# Antibody edits against a Cellulomonas DUF306 domain

The starting design was an antibody Fv, modelled against a DUF306 domain-containing protein from Cellulomonas, possibly just one domain of it.

Target sequence: MVDLGGTWRFETLGGADLPPQVRQAPWLTFDGDGQVYGLAGVNRVRGTWQLAGEDLTFGPVVSTLMAGPDEAMACERQVLDLLSQPLRARSDGERLDLAGGGEARATLVRDDRAADEPT

Starting design: VH: QVQLVQSGAEVKKPGSSVKVSCKASGGYFSRGALGWVRQAPGQGLEWVGSVFPLFGSPNYARKFQGRVTITADKSSNIAYMELTSLRFEDTAVYYCARENFYIYDPSERITEDSEYVWGQGTTVTVSS VL: QSALTQPPSASGSPGQSVTISCTGTYNNKKYIDAISWYQQHAGKVPKLMIFEVNMRQSGVPDRFSGSKSGNTASLTVSGLQAEDEADYYCSSLDLSKMKLVFGGGTKLTVL

Structure prediction before any mutation:
Amino acid sequence: MVDLGGTWRFETLGGADLPPQVRQAPWLTFDGDGQVYGLAGVNRVRGTWQLAGEDLTFGPVVSTLMAGPDEAMACERQVLDLLSQPLRARSDGERLDLAGGGEARATLVRDDRAADEPT
Amino acid sequence: QVQLVQSGAEVKKPGSSVKVSCKASGGYFSRGALGWVRQAPGQGLEWVGSVFPLFGSPNYARKFQGRVTITADKSSNIAYMELTSLRFEDTAVYYCARENFYIYDPSERITEDSEYVWGQGTTVTVSS
Amino acid sequence: QSALTQPPSASGSPGQSVTISCTGTYNNKKYIDAISWYQQHAGKVPKLMIFEVNMRQSGVPDRFSGSKSGNTASLTVSGLQAEDEADYYCSSLDLSKMKLVFGGGTKLTVL
Repeated sequence: MVDLGGTWRFETLGGADLPPQVRQAPWLTFDGDGQVYGLAGVNRVRGTWQLAGEDLTFGPVVSTLMAGPDEAMACERQVLDLLSQPLRARSDGERLDLAGGGEARATLVRDDRAADEPT
Repeated sequence: QVQLVQSGAEVKKPGSSVKVSCKASGGYFSRGALGWVRQAPGQGLEWVGSVFPLFGSPNYARKFQGRVTITADKSSNIAYMELTSLRFEDTAVYYCARENFYIYDPSERITEDSEYVWGQGTTVTVSS
Repeated sequence: QSALTQPPSASGSPGQSVTISCTGTYNNKKYIDAISWYQQHAGKVPKLMIFEVNMRQSGVPDRFSGSKSGNTASLTVSGLQAEDEADYYCSSLDLSKMKLVFGGGTKLTVL
């Protein structure tokens, strides 16, 4: 059973490192009430999640709809694409690998400070 | 098209409770945020609390924690705000409102807007 | 979003432009998220004018515009008219904390 609880910072999206122009990496917090929230790029998001073994699924996701820098918006589209489909989740406790259909994938690291504030 | 219709004005004594209703007509509020906002005479807008029906539990402003209960009855499309241990400073107009935001539907991959609307307000007067 | 701060008043003459600021904090640091602006005439229900920083609600004239720079959002009213005299509030819904925050409001006077 993968333990998703806590805050995870994205390191890669689609197999690529985040663009250096992205000031704050996307992040997700999974809580014990089956809710997930975080920063997809420019916009904040919130939704529900369920995990059965390694099979991670999301319910409807709400977000704000601000425009922002092209690089952050591109990351946001990839994060939202991940949240829109079933994923396989694998973790060693400090790193989390997410894999969806096609080239949808991400790596994340546990980072309790990711959600504190933008700089 | 959704309209929010609130219950009528209330006059209450200090220490008592008030329960204001907010009925969605022409639709329902099972999606999106339903918030309660108050405005004391001559004062600004103040958030009391909200519920997201998709996520269940309500959230309350710290100032009202322990005195406010927000509920929603999805079958009737009526939401309620109950405020207890009323004080003179609770005299205000209380509004229910739906907030604009976007819903990403995984099955459709489309964004659905919640229609933005405020109720007409309910005047609560706390006096001896 | 922890707090939103607005000037208590603003004024302008007909035909001028007026800008109302909204400065935000998050965990005691300067930060602003998605912002909405409401107009409220005396005795009336607040009316949404701008959402998501700069998106005009249907039916709102082009002379109302929103912007953000750094941790400050701004509502600009150009071509000021007498009916623009009202109270203006910024607000933000914090999806992480599930809280709605309002600024203190700005009374706009048309001279």

Numbering is sequential along each chain. Binder residues carry a VH or VL label, and the rest belong to the target. Every structure and verdict here came from prediction, with no assay behind it.

CDR-H3 lay along the target's Val61 to Leu65 stretch, where VH Tyr102 and VH Tyr104 made backbone-to-backbone hydrogen bonds with Ser63 and Val61. The loop also reached the helix bearing Leu80, Asp81 and Ser84. CDR-H2 rested near Gln35 and Arg46, while the light chain covered Tyr37, Arg44, Arg46 and Thr64 to Met66. Each round was compared with the parent sequence, the best design up to that point.

## Round 1: VH Ile103 to Val, VL Lys30 to Arg, VL Tyr31 to Lys

VH Ile103 grazed Val61 and Val62. In CDR-L1, VL Tyr31 packed against Pro118 and VL Lys30 had no stable partner. The variant came out behind in the prediction. The valine stayed marginal, VL Lys31 lost Pro118, and like charges met twice: VL Arg30 near Arg44, and VL Asp33 near Glu117. Repulsion in this pose may have contributed.

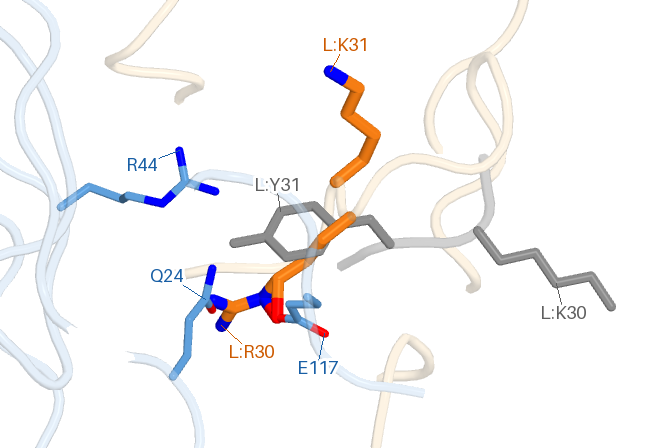
VL Tyr31 to Lys and VL Lys30 to Arg near Gln24, Arg44 and Glu117, with old side chains (overlaid on the new pose) gray, new ones orange and target residues blue. Only one of the repeated predictions is pictured each time, with dashes for its possible hydrogen bonds; the text follows the consensus of the predictions, so the two can differ.

## Round 2: VH Phe101 to Thr, VH Arg109 to Trp, VL Tyr31 to Leu

VH Phe101 lay against Val62 and VL Tyr31 against Pro118. VH Arg109 formed a salt bridge with Asp81 and a hydrogen bond with Ser84. These edits were computed to be unfavorable. In a shifted pose, the threonine met Thr64, the tryptophan met Arg77 and the leucine found no partner. The new packing probably did not repay the lost polar bonds and Val62 contact.

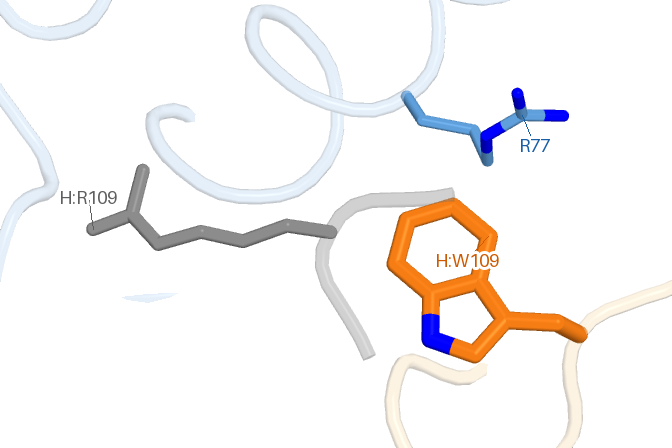
VH Arg109 to Trp beside Arg77, with the old binder overlaid on the new pose.

## Round 3: VH Pro106 to Trp, VL Glu52 to Leu, VL Lys97 to Asp

VH Pro106 touched Gly59 and Ser84, and VL Lys97 brushed Arg46. In CDR-L2, VL Glu52 packed against Thr64 and Leu65 and hydrogen-bonded to the Leu65 backbone. The result was a poorer predicted binder. The tryptophan gained packing and bonds to the Gly59 and Leu83 backbones, while the aspartate remained peripheral. Leucine cannot make the glutamate's hydrogen bond, and VL Ala34 left Thr64 and Met66, so light-chain losses may have outweighed the gains.

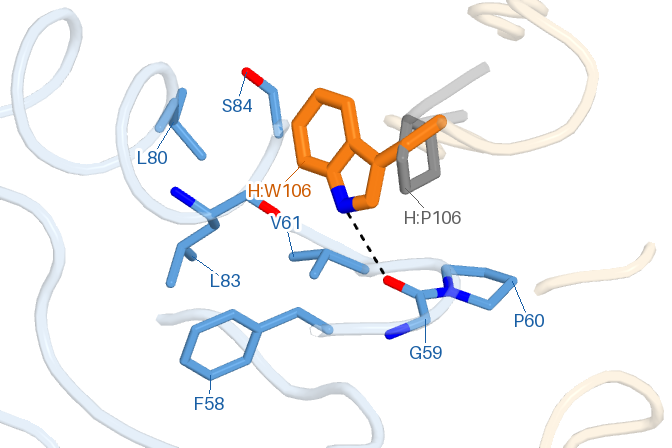
VH Pro106 to Trp among Gly59, Val61, Leu83 and Ser84.

## Round 4: VL Asn27 to Asp, VL Glu52 to Leu, VL Val53 to Thr

VL Asn27 skimmed Asp116, VL Glu52 held the Leu65 backbone, and VL Val53 lay against Met66. The combination was predicted to be severely damaging. The leucine packed against Leu65 and Met66 without a hydrogen bond, the more polar threonine hardly reached Met66, and the aspartate had no partner. Removing the glutamate was again a suspect, though never tested alone.

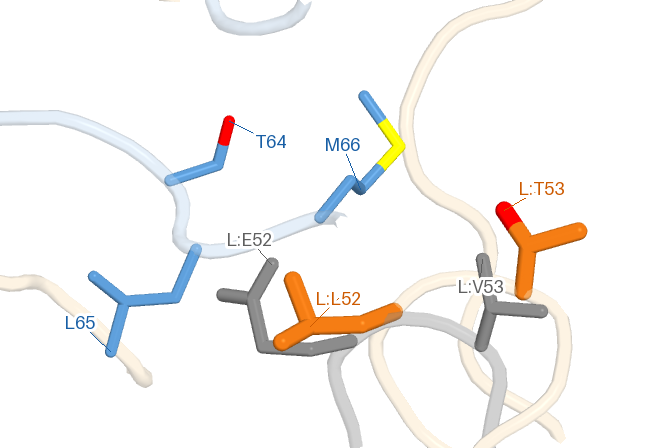
VL Glu52 to Leu and VL Val53 to Thr beside Thr64, Leu65 and Met66.

## Round 5: VH Tyr102 to Glu, VL Asp33 to Tyr, VL Leu100 to Ala

VH Tyr102 paired with the Ser63 backbone and covered Leu65. VL Asp33 formed a salt bridge with Arg44, and VL Leu100 had no lasting target contact. This design was much less likely to bind, by the model. The glutamate kept both contacts but set a charge against greasy Leu65. VL Tyr33 replaced the salt bridge with a neutral hydrogen bond and packing, and VL Val53 lost Met66. Either change in charge could have been costly.

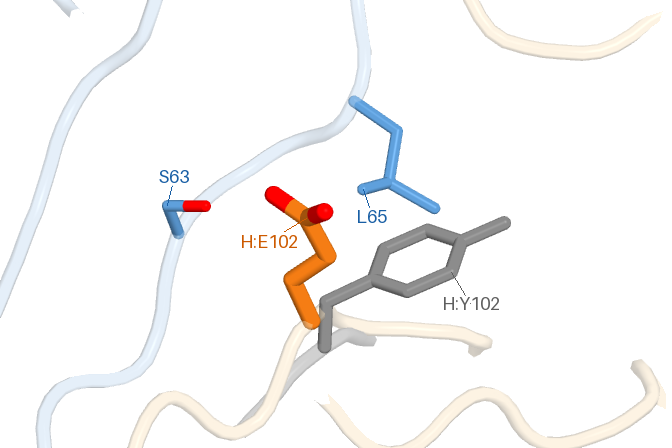
VH Tyr102 to Glu beside Ser63 and Leu65.

## Round 6: VH Asn100 to Arg, VL Lys30 to Arg, VL Met98 to Leu

Only VL Met98, in CDR-L3, had a stable contact, packing against Arg46. The variant came out ahead in the prediction and became the parent sequence. The leucine kept that packing, VL Arg30 now grazed acidic Glu117, and VH Arg100 had no firm partner. These contacts did little to explain the gain.

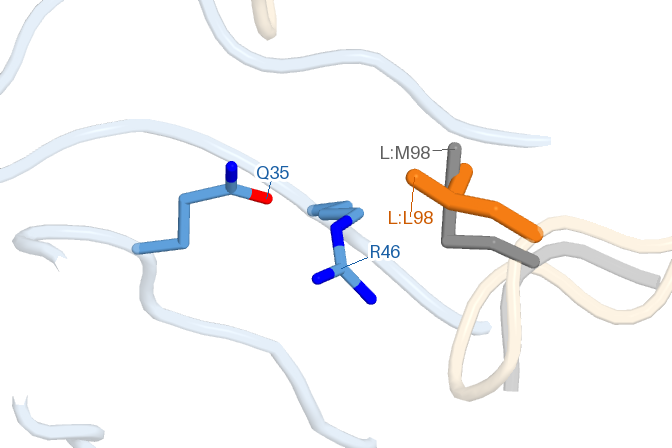
VL Met98 to Leu near Gln35 and Arg46.

## Round 7: VH Phe101 to Met, VL Ala34 to Phe, VL Leu98 to Ile

VH Phe101 rested on Val62, VL Ala34 on Thr64 and Met66, and VL Leu98 on Arg46. The edits were computed to be strongly unfavorable. The isoleucine kept Arg46 and VL Phe34 added Arg44, but the pose moved. The methionine only brushed Ser63, VL Leu95 also left Val62, and VH Phe55 lost its bond to Gln35. A bulky ring replacing alanine may have pried the binder off Val62.

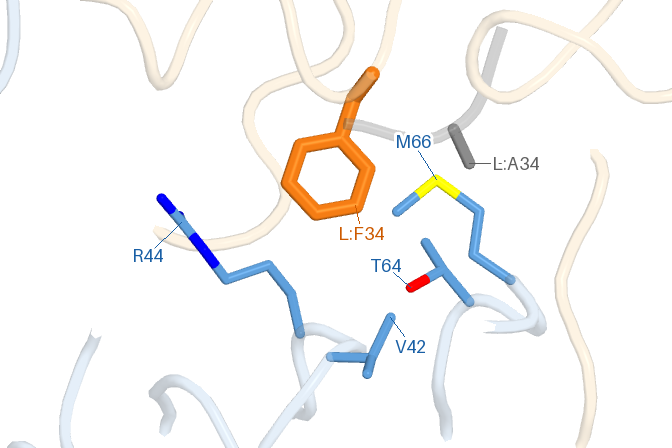
VL Ala34 to Phe among Val42, Arg44, Thr64 and Met66.

## Round 8: VH Phe55 to Tyr, VH Tyr104 to Ile

VH Phe55 packed against Gln35, Arg46, Gly47 and Val62, with a backbone hydrogen bond to Gln35. VH Tyr104 paired with the Val61 backbone and touched Leu80. The pair gave a poorer predicted binder. The isoleucine preserved both contacts, whereas VH Tyr55 touched only Thr48. The added hydroxyl may have fitted badly in this pose, though losing the ring at VH 104 could also have mattered.

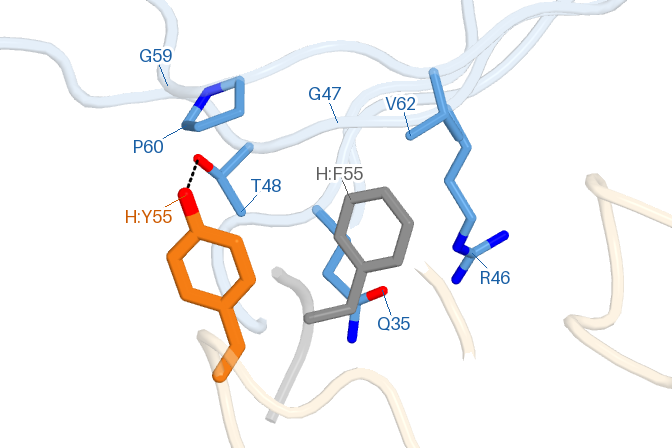
VH Phe55 to Tyr near Gln35, Arg46, Thr48 and Val62.

## Round 9: VH Phe55 to Glu, VH Phe101 to Trp, VL Arg30 to Tyr

VH Phe55 occupied its patch around Arg46, VH Phe101 touched Val62, and VL Arg30 grazed Glu117. The prediction put this variant far behind. The glutamate traded all its packing for a salt bridge with Arg46, the tryptophan stayed on Val62, and the tyrosine had no partner. An exposed salt bridge may have been poor compensation, or the tryptophan too bulky.

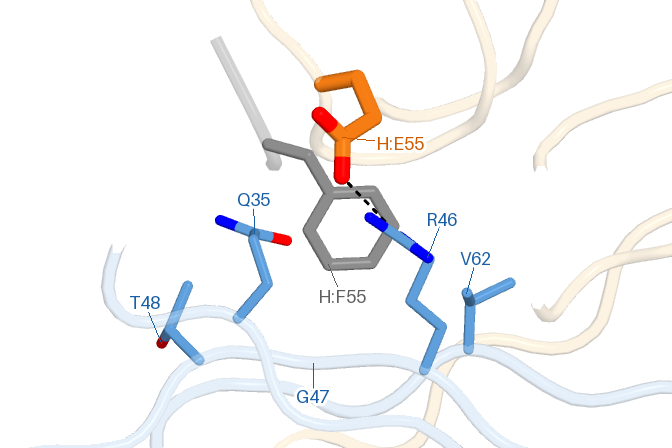
VH Phe55 to Glu near Gln35, Arg46 and Val62.

## Round 10: VH Phe55 to Ser, VH Arg109 to Pro, VL Leu95 to Phe

VH Phe55 still held its patch, but VH Arg109 no longer had a stable contact in the parent sequence. VL Leu95 touched Arg44, Val62 and Ser63, its backbone bonding to Arg46. The edits were predicted to be tolerated, with no clear change, and were not kept. The pose shifted, the serine and proline made no lasting contact, and VL Phe95 spread across Arg44 to Arg46 and Val62 to Thr64. That broader packing may have offset the lost VH ring.

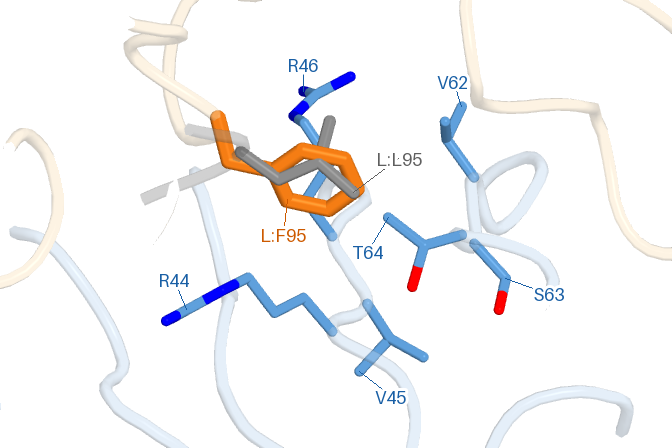
VL Leu95 to Phe against Arg44 to Arg46 and Val62 to Thr64.

## Round 11: VH Gly32 to Arg, VL Ser96 to Pro

VH Gly32, in CDR-H1, had no stable partner. VL Ser96 touched Tyr37 and hydrogen-bonded to Arg44 and, through its backbone, to Arg46. The pair was computed to be favorable and was carried forward. The proline gave up only the Arg44 bond, and the arginine brushed Leu65. In a new pose, VH Arg100 paired with the Leu65 backbone, VH Phe52 reached Val62 and VH Phe55 left Gln35. Proline may have stiffened CDR-L3, while the longer backbone pairing probably secured CDR-H3.

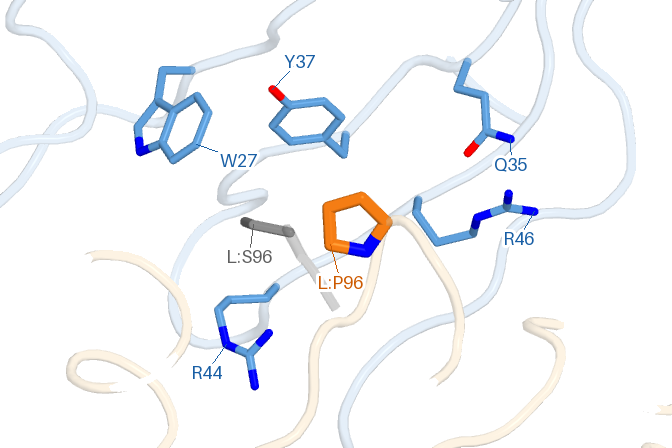
VL Ser96 to Pro near Tyr37, Arg44 and Arg46.

## Round 12: VH Phe55 to Asp, VH Thr111 to Pro, VL Tyr31 to Lys

VH Phe55 now touched only Pro60, and the other two residues had no firm contact. This design was more likely to bind, by the model, and became the parent sequence. The aspartate and lysine found no partners, and the proline grazed Leu65. Elsewhere, VH Tyr104 gained a hydrogen bond to Arg77 and VL Leu95 reached Thr64. The benefit was probably indirect, perhaps through CDR-H3 shape, with the VH 55 ring apparently dispensable in this pose.

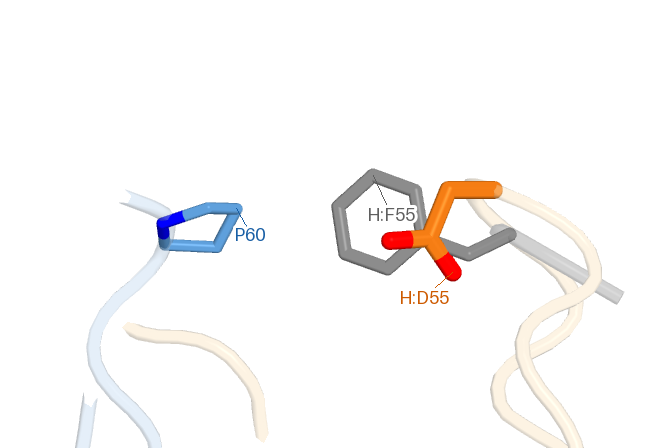
VH Phe55 to Asp near Pro60.

## Round 13: VH Tyr102 to Gly, VH Ile103 to Leu, VH Pro106 to Leu

VH Tyr102 paired with Ser63 and packed against it and Leu65. VH Ile103 skimmed Pro60 to Val62, and VH Pro106 touched Ser84. The set was predicted to be very damaging. The leucines kept similar contacts, but glycine retained only the backbone bond, and VH Tyr104 lost its hydrogen bonds to Arg77 and Asp81. Adding a glycine while removing a proline probably loosened the loop, besides uncovering Leu65.

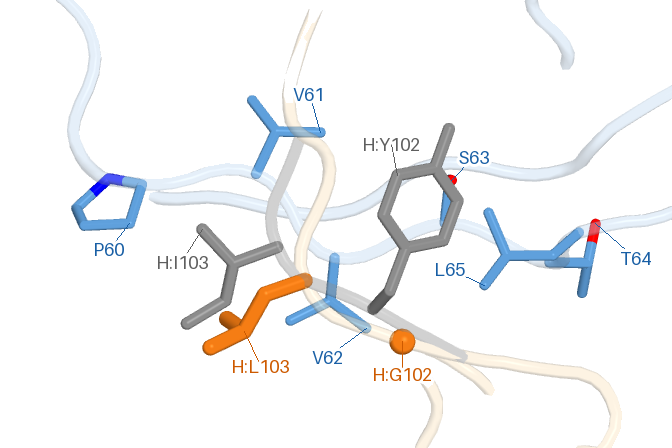
VH Tyr102 to Gly and VH Ile103 to Leu along Pro60 to Leu65.

## Round 14: VH Phe52 to Asn, VL Glu52 to Tyr, VL Leu98 to Glu

VH Phe52 lay on Val62, and VL Leu98 on Arg46 and Val62. VL Glu52 by now formed a salt bridge with Arg44 and touched Met66. The variant was a far poorer predicted binder. It had no reliable pose, so new contacts could not be read. Making two Val62 partners polar while removing a salt bridge plausibly undid too many anchors.

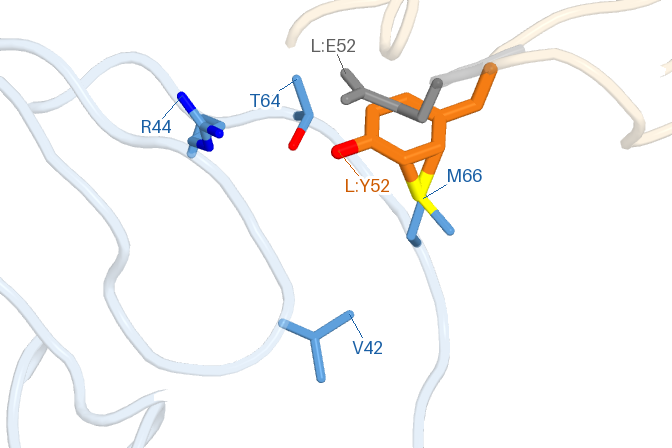
VL Glu52 to Tyr with Val42, Arg44, Thr64 and Met66.

## Round 15: VH Phe101 to Leu, VH Tyr102 to Phe, VH Ile103 to Val

These neighbors followed the target closely: VH Phe101 on Val62, VH Tyr102 on Ser63 and Leu65, and VH Ile103 loosely beside Pro60 to Val62. The edits were computed to be unfavorable. The leucine and phenylalanine both added Thr64, VL Leu95 lost it, and the valine stayed marginal. The contacts offered no clear explanation.

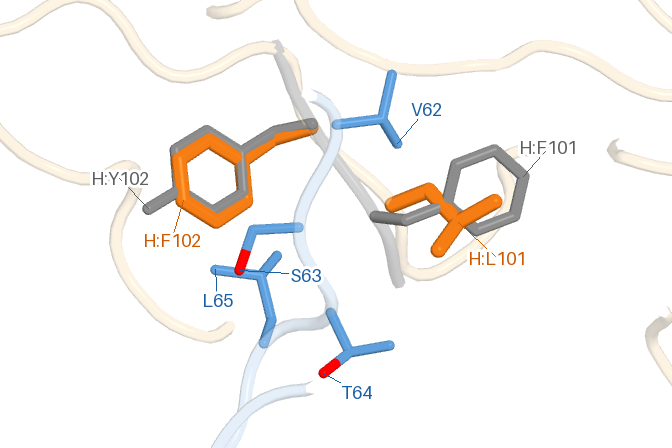
VH Tyr102 to Phe and VH Phe101 to Leu along Val62 to Leu65.

## Round 16: VH Pro53 to Val, VH Phe101 to Leu, VH Ser114 to Gly

VH Phe101 packed against Val62, while VH Pro53 and VH Ser114 had no stable contacts. The combination was predicted to be advantageous and was adopted. The leucine again spanned Val62 and Thr64, the glycine brushed Leu65, and the valine had no partner. Leucine thus seemed compatible here, suggesting that round 15 suffered from its other edits, though the two loop changes could have supplied this gain.

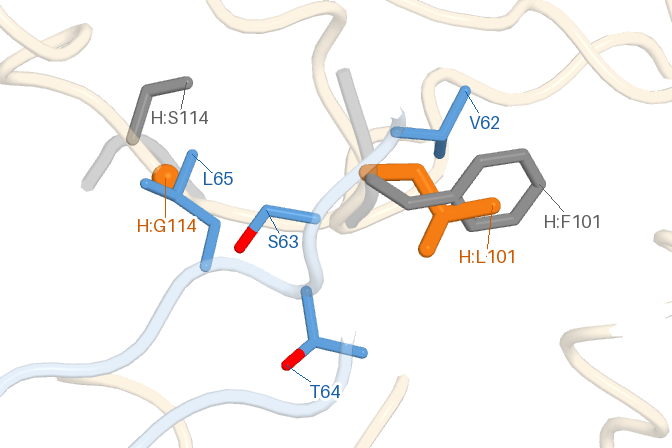
VH Phe101 to Leu and VH Ser114 to Gly near Val62 to Leu65.

## Round 17: VH Arg100 to Leu, VL Glu52 to Lys

VH Arg100 bonded to the Leu65 backbone through both its backbone and its side chain. VL Glu52 held Arg44 and touched Met66. The prediction placed this pair far behind. The leucine kept the backbone pairing and touched Met66 but lost the side-chain bond. The lysine turned toward Glu117 and the Val42 backbone, and VH Tyr104 lost its bonds to Arg77 and Asp81. Reversing the charge facing Arg44 was a likely cause.

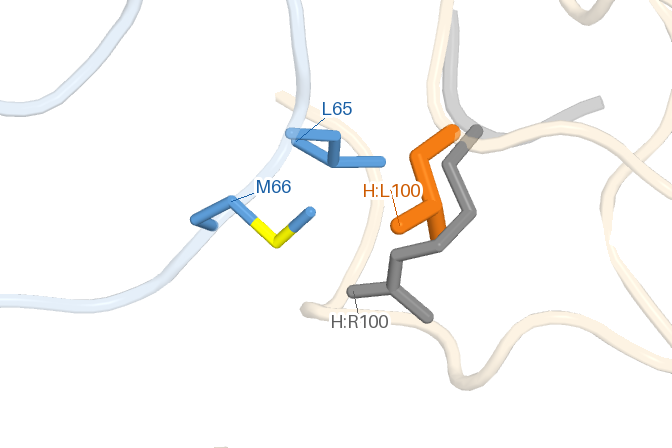
VH Arg100 to Leu beside Leu65 and Met66.

## The final design and what the target wants

The best design came from round 16 and combined its edits with those of rounds 6, 11 and 12. It was a far better predicted binder than the start, with a confidently modelled interface.

Final design: VH: QVQLVQSGAEVKKPGSSVKVSCKASGGYFSRRALGWVRQAPGQGLEWVGSVFVLDGSPNYARKFQGRVTITADKSSNIAYMELTSLRFEDTAVYYCARERLYIYDPSERIPEDGEYVWGQGTTVTVSS VL: QSALTQPPSASGSPGQSVTISCTGTYNNKRKIDAISWYQQHAGKVPKLMIFEVNMRQSGVPDRFSGSKSGNTASLTVSGLQAEDEADYYCSSLDLPKLKLVFGGGTKLTVL

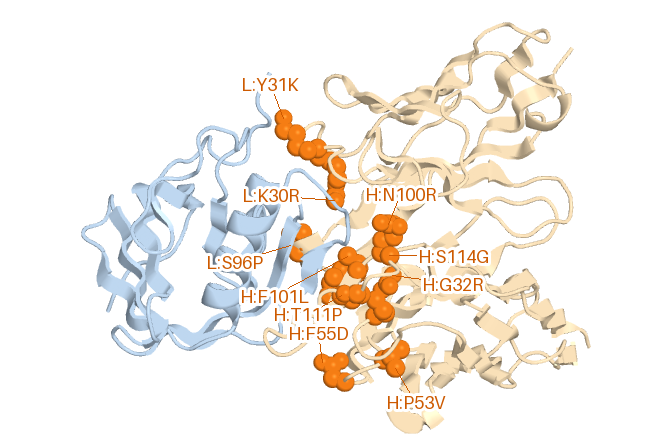
The whole final complex, with the target pale blue, the binder pale orange and side chains that differ from the start as orange spheres.

The predictions favored a CDR-H3 whose backbone paired with Leu65, Ser63 and Val61 through VH 100, 102 and 104. They favored arginine at VH 100 for an extra bond to Leu65, tyrosine at VH 102 covering Ser63 to Leu65, and tyrosine at VH 104 bonding to Arg77 and Asp81. Val62 suited hydrophobic partners, here VH Phe52 and VH Leu101, and VH Pro106 rested on Ser84.

On the light chain, the model preferred VL Glu52 facing Arg44, with compact nonpolar side chains at VL 95, 96 and 98 over Tyr37 and Arg44 to Arg46. Framework residues also contributed, with VL Phe51 on Met66 and VL Lys68 forming a salt bridge with Glu117, although VL Asp33 remained near that like charge.

Because edits always came in groups, individual preferences remained inferences. The predictions argued against replacing VL Glu52 or VH Tyr102, making Val62's partners polar, or adding bulk at VL 34 or VH 106 merely to gain contacts.